The target is a bacterial glutamine amidotransferase domain-containing protein. The site in play is a patch of helices, loops and strand, where nonpolar side chains lie among charged ones. Its partner here is a helical minibinder of 80 residues.

Target sequence: MKKLAIIDNSLWPEVYNPVEHWTAYLDLPYRAFRAVEGYLPDLDDGYTHLIVTGSEASIVNVEPWVMAEADLVQEAVERDLVVLGSCYGHQLVALALAGPRSVRRAARPEIGWIEVEILRSDPLLGPARRLHVFSSHYDEVYNLDESRFEILAASQHCPVQAFRLKGKKVWGLQAHPEIDPVSATKLLRGMLDRGFSGTDLINQALDAAPCDDLWIETISRNFLSL

Starting binder: MDYAEEIAEQLDELARKFLPKSPRALEVFLAYQAGEIANDEEARRRLTEEEWQLYLEALPELAEKKYEFHLREYKRERRR

Predicted complex (target, then binder):
């Protein structure tokens, strides 16, 4: 019986609600836990799947609550849960498994509708191809030991758009397939209102026509089946 | 040693790394960490390109020290 735990890393739920974004596509029993309020799942409660969400926080600031979350990720991997880290969660999964030197501030943020290349066919991500998806990130994963990790996707400005821990059902995904064009506009406006850096990129993203290739349909179907 | 003292010691090590190249990059870095500078655009505006690259190089090193401190405190709280 499949049961999902969602670690909600969002800081301001009025601006960004990753639980709603993901659960719109995932038809299975779930519980969400707000990490910034100190809530994390007990993995003795029969969870089979774990999502670690995005956040307005920066992984390179290394907030103290990250340690309990990193420990939880390591435990989930040891118990053979299906794990997906999304955006901030992609970076947190890398930090938990490969250490703090696996994350850094990106030289250039990616904000808006970007092209991602899936470098090889993958049980979660689908067939190798190029597609368009929403992105909003200022930090990135780097420096992964390829004897332990597979690099599964890249974009023009982000060499690790996705990775997998070899031999486990554990993925990180930098992009936001779960954010549709309506939600993307709301998020981008909220970022401007809160003074996020990269104002020119945010405005360019708002001015551009959305280009959503619905990668979420592939990812959600495959995540549910794993 | 508390968090503030340990981070101050790590900043001394970072200062030695920056001193022959850019005391200003360290000054901006400390101001950003203290919340005196609001965002990356403001920090970058205060630095030349070379100083900004040194700033960016210091971030992973500081993050590692913060991680090590918090990991030690996390493990200490769980030992009983």
């Amino acid at each position: 019986m499949k049961k999902l735990a969602i670690i909600d890393n969002s800081l301001w739920p009025e601006v960004y609600n990753p639980v709603e974004h993901w659960t719109a596509y995932l038809d299975l029993p779930y519980r969400a836990f707000r990490a910034v309020e100190g809530y994390l799942p007990d993995l003795d409660d029969g969870y089979t799947h774990l999502i670690v969400t995005g956040s307005e926080a920066s992984i390179v600031n290394v907030e103290p609550w990250v340690m309990a979350e990193a420990d939880l990720v390591q435990e989930a991997v040891e118990r053979d849960l299906v794990v997906l880290g999304s955006c901030y969660g992609h970076q947190l999964v890398a930090l938990a498994l490969a250490g703090p030197r696996s994350v850094r501030r990106a030289a250039r943020p990616e904000i808006g509708w970007i092209e991602v290349e899936i470098l090889r066919s993958d049980p979660l991500l689908g067939p190798a191809r190029r597609l368009h998806v929403f992105s909003s990130h200022y930090d990135e994963v780097y420096n992964l030991d390829e004897s332990r990790f597979e690099i599964l996707a890249a974009s023009q400005h982000c060499p690790v758009q996705a990775f997998r821990l070899k031999g486990k059902k554990v993925w990180g995904l930098q992009a936001h397939p779960e954010i549709d064009p309506v939600s993307a506009t709301k998020l981008l406006r909220g970022m401007l209102d809160r003074g996020f850096s990269g104002t020119d990129l945010i405005n360019q993203a708002l001015d551009a026509a959305p280009c959503d290739d619905l990668w979420i349909e592939t990812i959600s179907r495959n995540f549910l089946s794993l | 040693m508390d968090y503030a003292e340990e981070i101050a010691e790590q900043l001394d090590e970072l200062a030695r790394k920056f001193l022959p190249k850019s005391p200003r990059a360290l000054e901006v870095f400390l101001a950003y960490q203290a919340g005196e500078i609001a965002n990356d655009e403001e920090a970058r505006r205060r630095l030349t390109e070379e100083e900004w690259q040194l700033y960016l190089e210091a971030l992973p090193e500081l993050a590692e020290k913060k991680y090590e401190f918090h990991l030690r405190e996390y493990k200490r709280e769980r030992r009983r």

Every structure and outcome below is computed with a prediction model, and none has been measured.

At the start, the binder's fourth helix supplies most of the interface. Its Tyr67 rests against the target's Val62, Met67, Leu95 and Pro100, and its His70, Leu71 and Tyr74 also gather around Met67. Salt bridges join binder Asp40 to target Arg105, Glu64 to Arg101, and Arg78 to Asp71. Each step mutates the best design so far, called the parent, and is judged against it.

## Step 1: Lys66Ala

Per the model, Lys66Ala probably enhances recognition of the target. Lys66, on the binder's fourth helix, lies against target Val62, which alanine only grazes. The binder shifts: its Tyr32 meets target Asn61, Gln33 hydrogen-bonds to that residue's backbone, and Asn39 reaches target Trp12. Binder Glu41 gives up its hydrogen bonds to the backbone of target Gly198 and Thr199.

Removing a long, charged side chain from beside a nonpolar one may let the binder settle more comfortably. This variant becomes the parent.

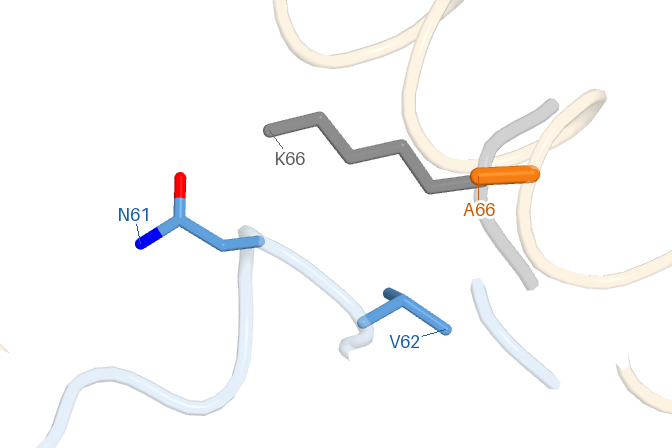
Lys66Ala near target Asn61 and Val62, with the old side chain in gray, the new one in orange and the target's residues in blue. Here and below, any dashes link polar atoms that lie close in one sampled model; the text follows the consensus of the predictions, so the two can differ.

## Step 2: His70Phe

The His70Phe variant is predicted to bind the target far worse. One turn along the same helix, His70 sits against target Pro64 and Met67. Those nonpolar neighbors might seem to suit phenylalanine, yet the model can no longer place the binder reliably. The position may depend on histidine's particular shape or its polar nitrogens. The parent stays.

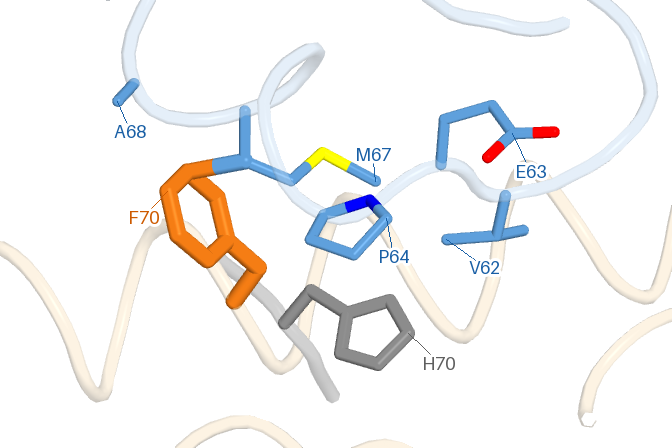
His70Phe with target Val62, Glu63, Pro64, Met67 and Ala68.

## Step 3: Ala63Phe

Against the target, Ala63Phe makes for a worse binder in the prediction. Ala63, also on the fourth helix, touches target Val62, and phenylalanine extends that reach to Val60, Leu95, Pro100 and Val103. But the binder moves, losing the hydrogen bonds from its Gln33 and Tyr55 to target Asn61 and the contact between its Asn39 and target Trp12.

The ring seems to win local packing at the expense of the fit elsewhere, and it is not kept.

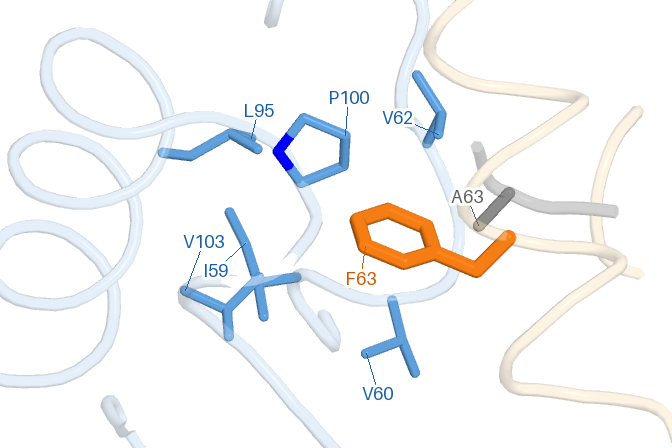
Ala63Phe among target Ile59, Val60, Val62, Leu95, Pro100 and Val103.

## Step 4: His70Tyr

Per the model, His70Tyr probably impairs recognition of the target severely. Histidine's contacts with target Pro64 and Met67 again give way to an uncertain binding mode. Tyrosine can hydrogen-bond, so simply adding a polar group to the ring does not rescue it. Both six-membered rings may be the wrong shape for this spot, and His70 remains.

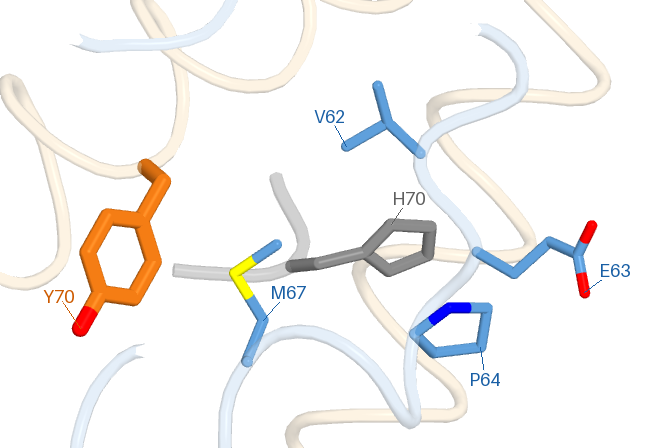
His70Tyr, with the variant laid onto the parent's pose, beside target Val62, Glu63, Pro64 and Met67.

## Step 5: Trp52Asp/Ala63Arg

The Trp52Asp/Ala63Arg variant is expected to bind much worse. In the parent's fourth helix, Trp52 just brushes target Arg105, and Ala63 touches Val62. The variant has no dependable placement.

Arginine brings a charge to a largely nonpolar patch, while swapping tryptophan for aspartate could weaken the binder's own helix. Either might be responsible, and both are dropped.

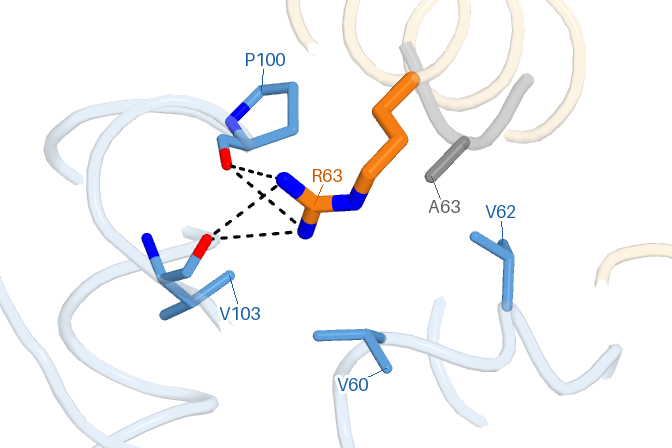
Ala63Arg near target Val60, Val62, Pro100 and Val103.

## Step 6: Leu56Phe/Glu64Leu

Leu56Phe/Glu64Leu makes for a far worse binder, as modelled. Both positions are on the fourth helix. Leu56 has only glancing contact with target Arg105, whereas Glu64 lies along Arg101 and forms a salt bridge with it.

The model finds no convincing complex for the variant. Leucine cannot pair with arginine's charge, which is a plausible cause, but the added bulk at 56 may also contribute. The parent is unchanged.

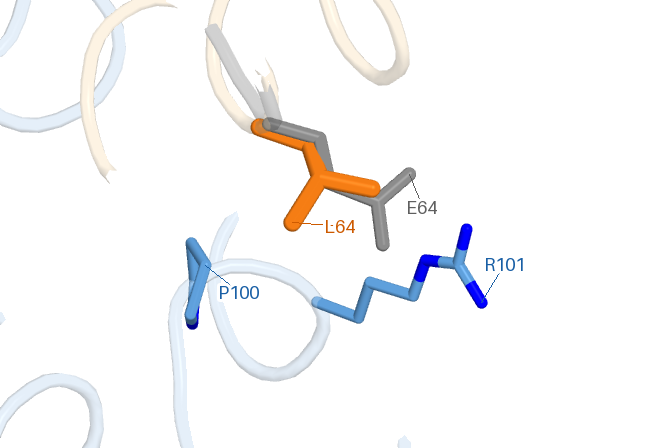
Glu64Leu beside target Pro100 and Arg101.

## Step 7: Glu41His/Ala63Gln

Per the model, Glu41His/Ala63Gln probably leaves recognition of the target intact. On the binder's third helix, Glu41 contacts target Gly195 and Phe196. Histidine instead lies against Tyr138 and Phe196 and hydrogen-bonds to Ser197. Gln63 trades alanine's contact with target Val62 for one with Val60, and hydrogen-bonds to the Pro100 backbone.

Binder residues 38 to 40 pick up contacts too, while Gln33 loses its bond to target Asn61. Gains and losses may cancel, and the parent stays. Position 63 can evidently hold something larger than alanine, at least alongside His41.

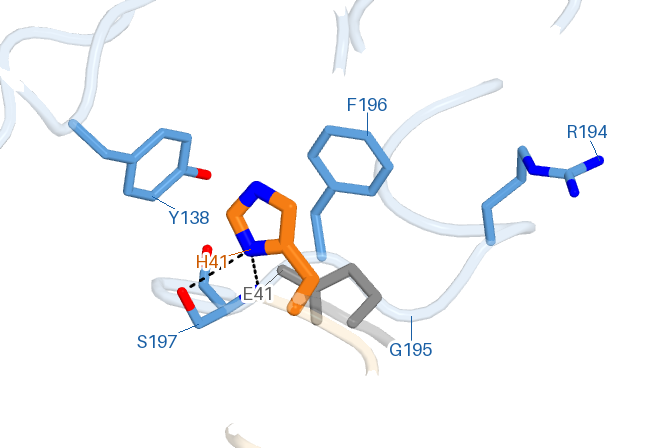
Glu41His with target Tyr138, Arg194, Gly195, Phe196 and Ser197.

## Step 8: Arg44Gln/Tyr74Ala

The Arg44Gln/Tyr74Ala variant probably binds the target worse. Arg44, on the third helix, hydrogen-bonds to the backbone of target Gly195 and leans on Ser197, while glutamine merely skims Ser197. Tyr74, on the fourth helix, covers target Met67, Ala68 and Asp71 and hydrogen-bonds to the aspartate. Alanine keeps no lasting contact there.

Both mutations remove packing and a hydrogen bond, so the cost cannot be assigned to either alone. Neither is kept.

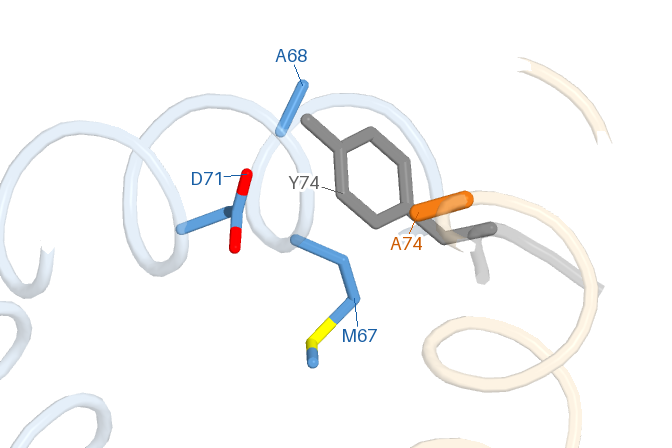
Tyr74Ala opposite target Met67, Ala68 and Asp71.

## Step 9: Asn39Gln/Tyr67His

Against the target, Asn39Gln/Tyr67His is predicted to make a much worse binder. Asn39, in a binder loop, touches target Trp12, and Tyr67 occupies the nonpolar patch formed by target Val62, Met67, Leu95 and Pro100. With both replaced, the binder's position becomes uncertain.

A smaller, more polar histidine would likely cover that patch poorly, though the longer loop side chain may share the blame. The parent stands.

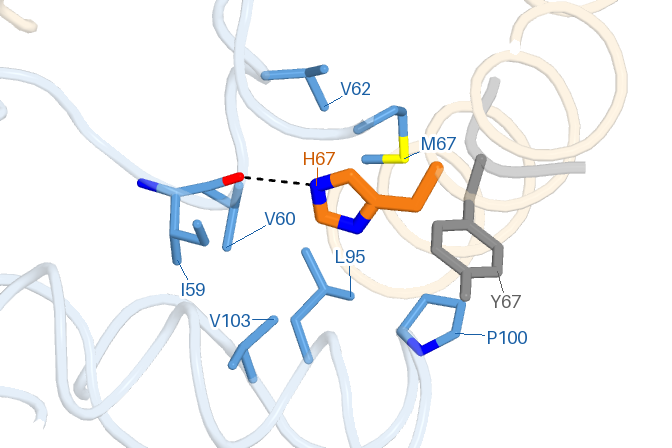
Tyr67His among target Ile59, Val60, Val62, Met67, Leu95, Pro100 and Val103.

## Step 10: Leu71Trp

Per the model, Leu71Trp probably improves recognition of the target. In the parent, this fourth-helix leucine hardly reaches target Met67. Tryptophan spreads across Met67, Ala70, Asp71 and Gln74 on the facing target helix.

Its broad, flat ring appears to cover surface that leucine leaves unused, and flexible methionine is generally a good partner for aromatic rings. Trp71 joins Ala66 in the new parent.

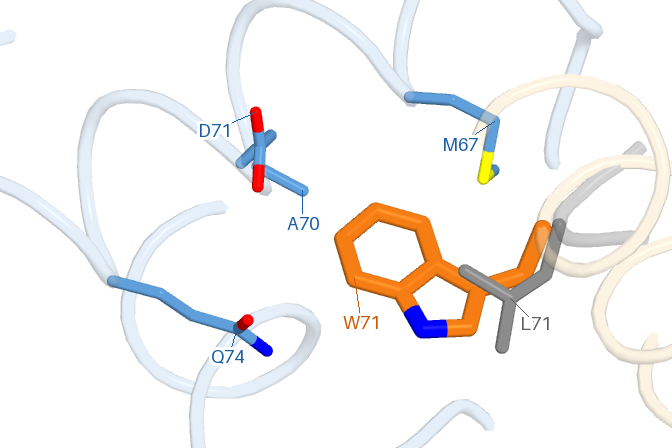
Leu71Trp against target Met67, Ala70, Asp71 and Gln74.

## Step 11: Tyr55Ile/His70Asn

The Tyr55Ile/His70Asn variant binds far worse, the model predicts. Tyr55, on the fourth helix, hydrogen-bonds to target Asn61, where isoleucine holds no stable contact. Asn70 keeps histidine's contact with target Met67 but loses Pro64.

The binder shifts, pulling its Tyr32 and Gln33 away from target Asn61. New contacts, from binder Glu41 to target Thr199 and from Ala63 to Val60, apparently do not compensate. The result fits a preference for histidine at 70, but the lost tyrosine could also explain it. Both mutations are discarded.

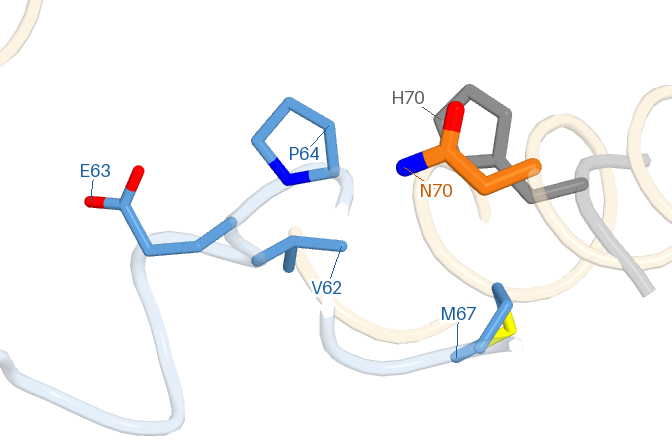
His70Asn with target Val62, Glu63, Pro64 and Met67.

## Step 12: Glu61Met/Tyr67Val

Glu61Met/Tyr67Val makes for a far worse binder in the computed comparison. Glu61, on the fourth helix, only grazes target Arg101, while Tyr67 spans target Val62, Met67, Leu95 and Pro100. The model cannot settle on an arrangement for the variant.

Valine is nonpolar but short, and its branched shape suits helices poorly. Together with the histidine variant, this suggests that position 67 needs a large ring, although both tests include a second mutation. The parent stays.

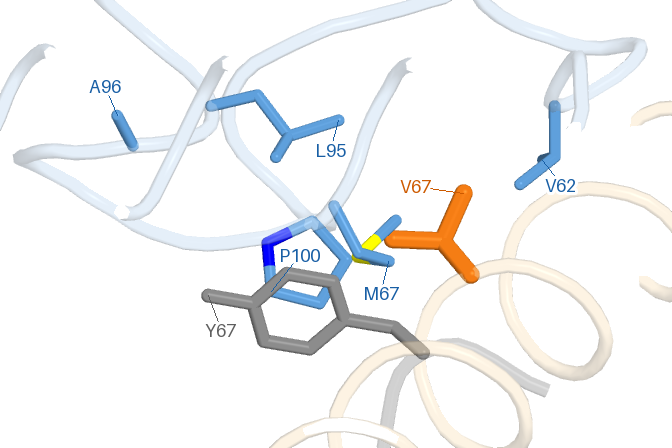
Tyr67Val near target Val62, Met67, Leu95, Ala96 and Pro100.

## Step 13: Tyr32Phe/Pro60Ser

Per the model, Tyr32Phe/Pro60Ser probably enhances recognition of the target. Tyr32, on the second helix, contacts target Asn61 and Glu63 and hydrogen-bonds to Asn61, while phenylalanine makes no persistent contact. On the fourth helix, Pro60 brushes target Arg101, and serine lightly touches Val103, Arg104 and Tyr142.

The binder repositions. Its Trp52 now hydrogen-bonds to the backbone of target Ala107, and Leu56 rests against that alanine. Binder Glu41 leaves target Gly195 and Phe196 to bond with the Gly198 backbone, and Gln33 lets go of target Asn61.

Replacing proline may relax the helix, or losing the tyrosine hydroxyl may free the binder to move. The effects cannot be separated, and both mutations pass into the new parent.

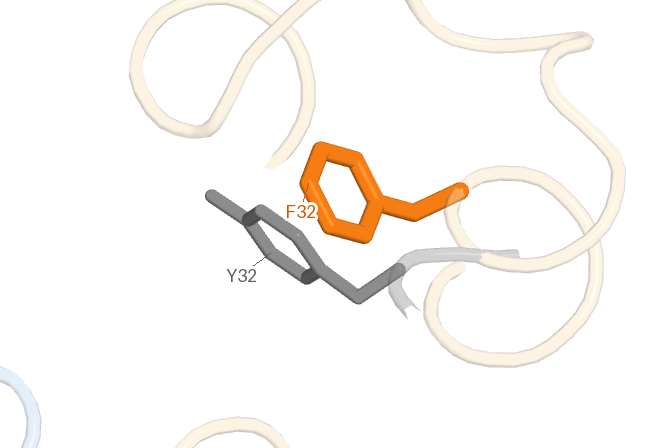
Tyr32Phe, with the old binder laid onto the new pose and no target residue close enough to be drawn.

## Step 14: Glu41Asn

The Glu41Asn variant binds the target worse, according to the prediction. Glu41 hydrogen-bonds to the backbone of target Gly198, while the shorter, neutral asparagine contacts Phe196 and Ser197 and bonds to Thr199. Binder Gln53 takes over at target Ala107 from Trp52 and Leu56, and Ser60 moves against target Arg104.

These exchanges do not clearly explain the decline, though glutamate's reach may suit this pose better. Glu41 is retained.

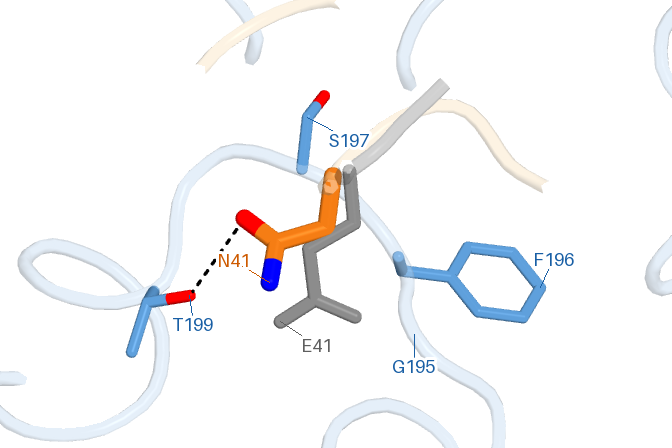
Glu41Asn, with the old binder laid onto the new pose, near target Gly195, Phe196, Ser197 and Thr199.

## Step 15: Leu59Met

Against the target, Leu59Met makes for an essentially unchanged binder in the model. Both side chains reach from the fourth helix to target Val60 and Arg105. They are similar in size and both nonpolar, so they presumably do the same job. The parent keeps leucine.

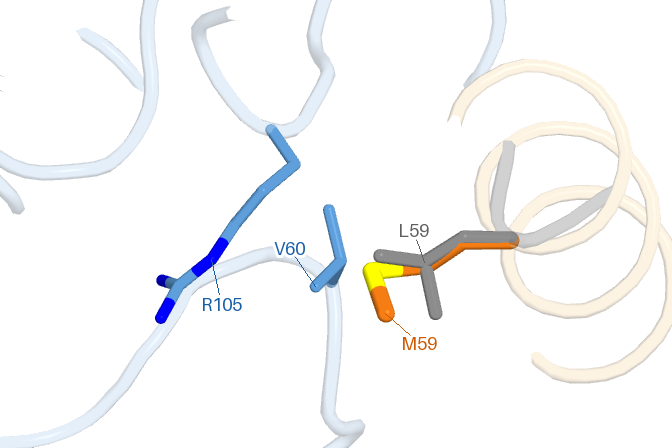
Leu59Met beside target Val60 and Arg105.

## Step 16: Ala63Pro

Per the model, Ala63Pro probably does severe harm to recognition of the target. Ala63 now touches target Val60, and with proline there the binder has no trustworthy placement. Proline lacks the backbone NH that a helix needs, so it may distort the stretch just before the binder's Glu64 and Tyr67. It is not carried forward.

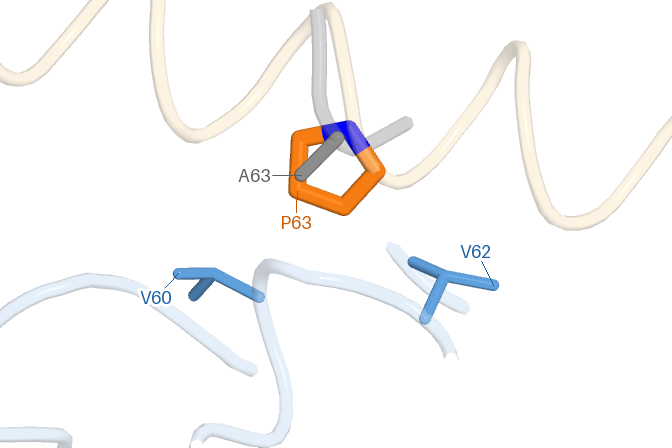
Ala63Pro near target Val60 and Val62.

## The final design

The best design is the parent from step 13, carrying Tyr32Phe/Pro60Ser/Lys66Ala/Leu71Trp. It is predicted to bind far better than the starting design, and the model is confident in its interface.

Final binder: MDYAEEIAEQLDELARKFLPKSPRALEVFLAFQAGEIANDEEARRRLTEEEWQLYLEALSELAEKAYEFHWREYKRERRR

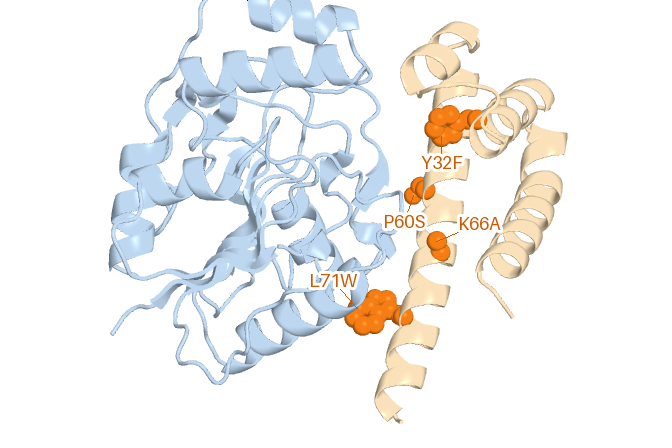
The whole final complex, with the target in pale blue, the binder in pale orange and the side chains that differ from the start as orange spheres.

## What this target wants

The predictions favor a long helix that presents aromatic side chains around the target's Met67. Binder Tyr67 covers the nonpolar patch and hydrogen-bonds to the backbone of target Ile59. Histidine suits position 70, the broad ring of tryptophan suits 71, and Tyr74 combines packing with a hydrogen bond to target Asp71. Alanine serves well at 63 and 66, and either leucine or methionine fits at 59.

Around that core, the favored design matches the target's charges, pairing binder Asp40 with Arg105, Glu64 with Arg101, and Arg78 with Asp71. Binder Glu41 and Trp52 hydrogen-bond to exposed target backbone, and Leu56 lies against target Arg105 and Ala107. Phe32 and Ser60 are favored as a pair, despite making little contact themselves.

The predictions argue against phenylalanine or tyrosine at 70, phenylalanine or proline at 63, and asparagine at 41. Shrinking Tyr67 or Tyr74, or removing the charge of Glu64, also looks risky, though that evidence comes from paired mutations. Extra bulk is favored where it covers unused surface without displacing the contacts that hold the rest of the binder.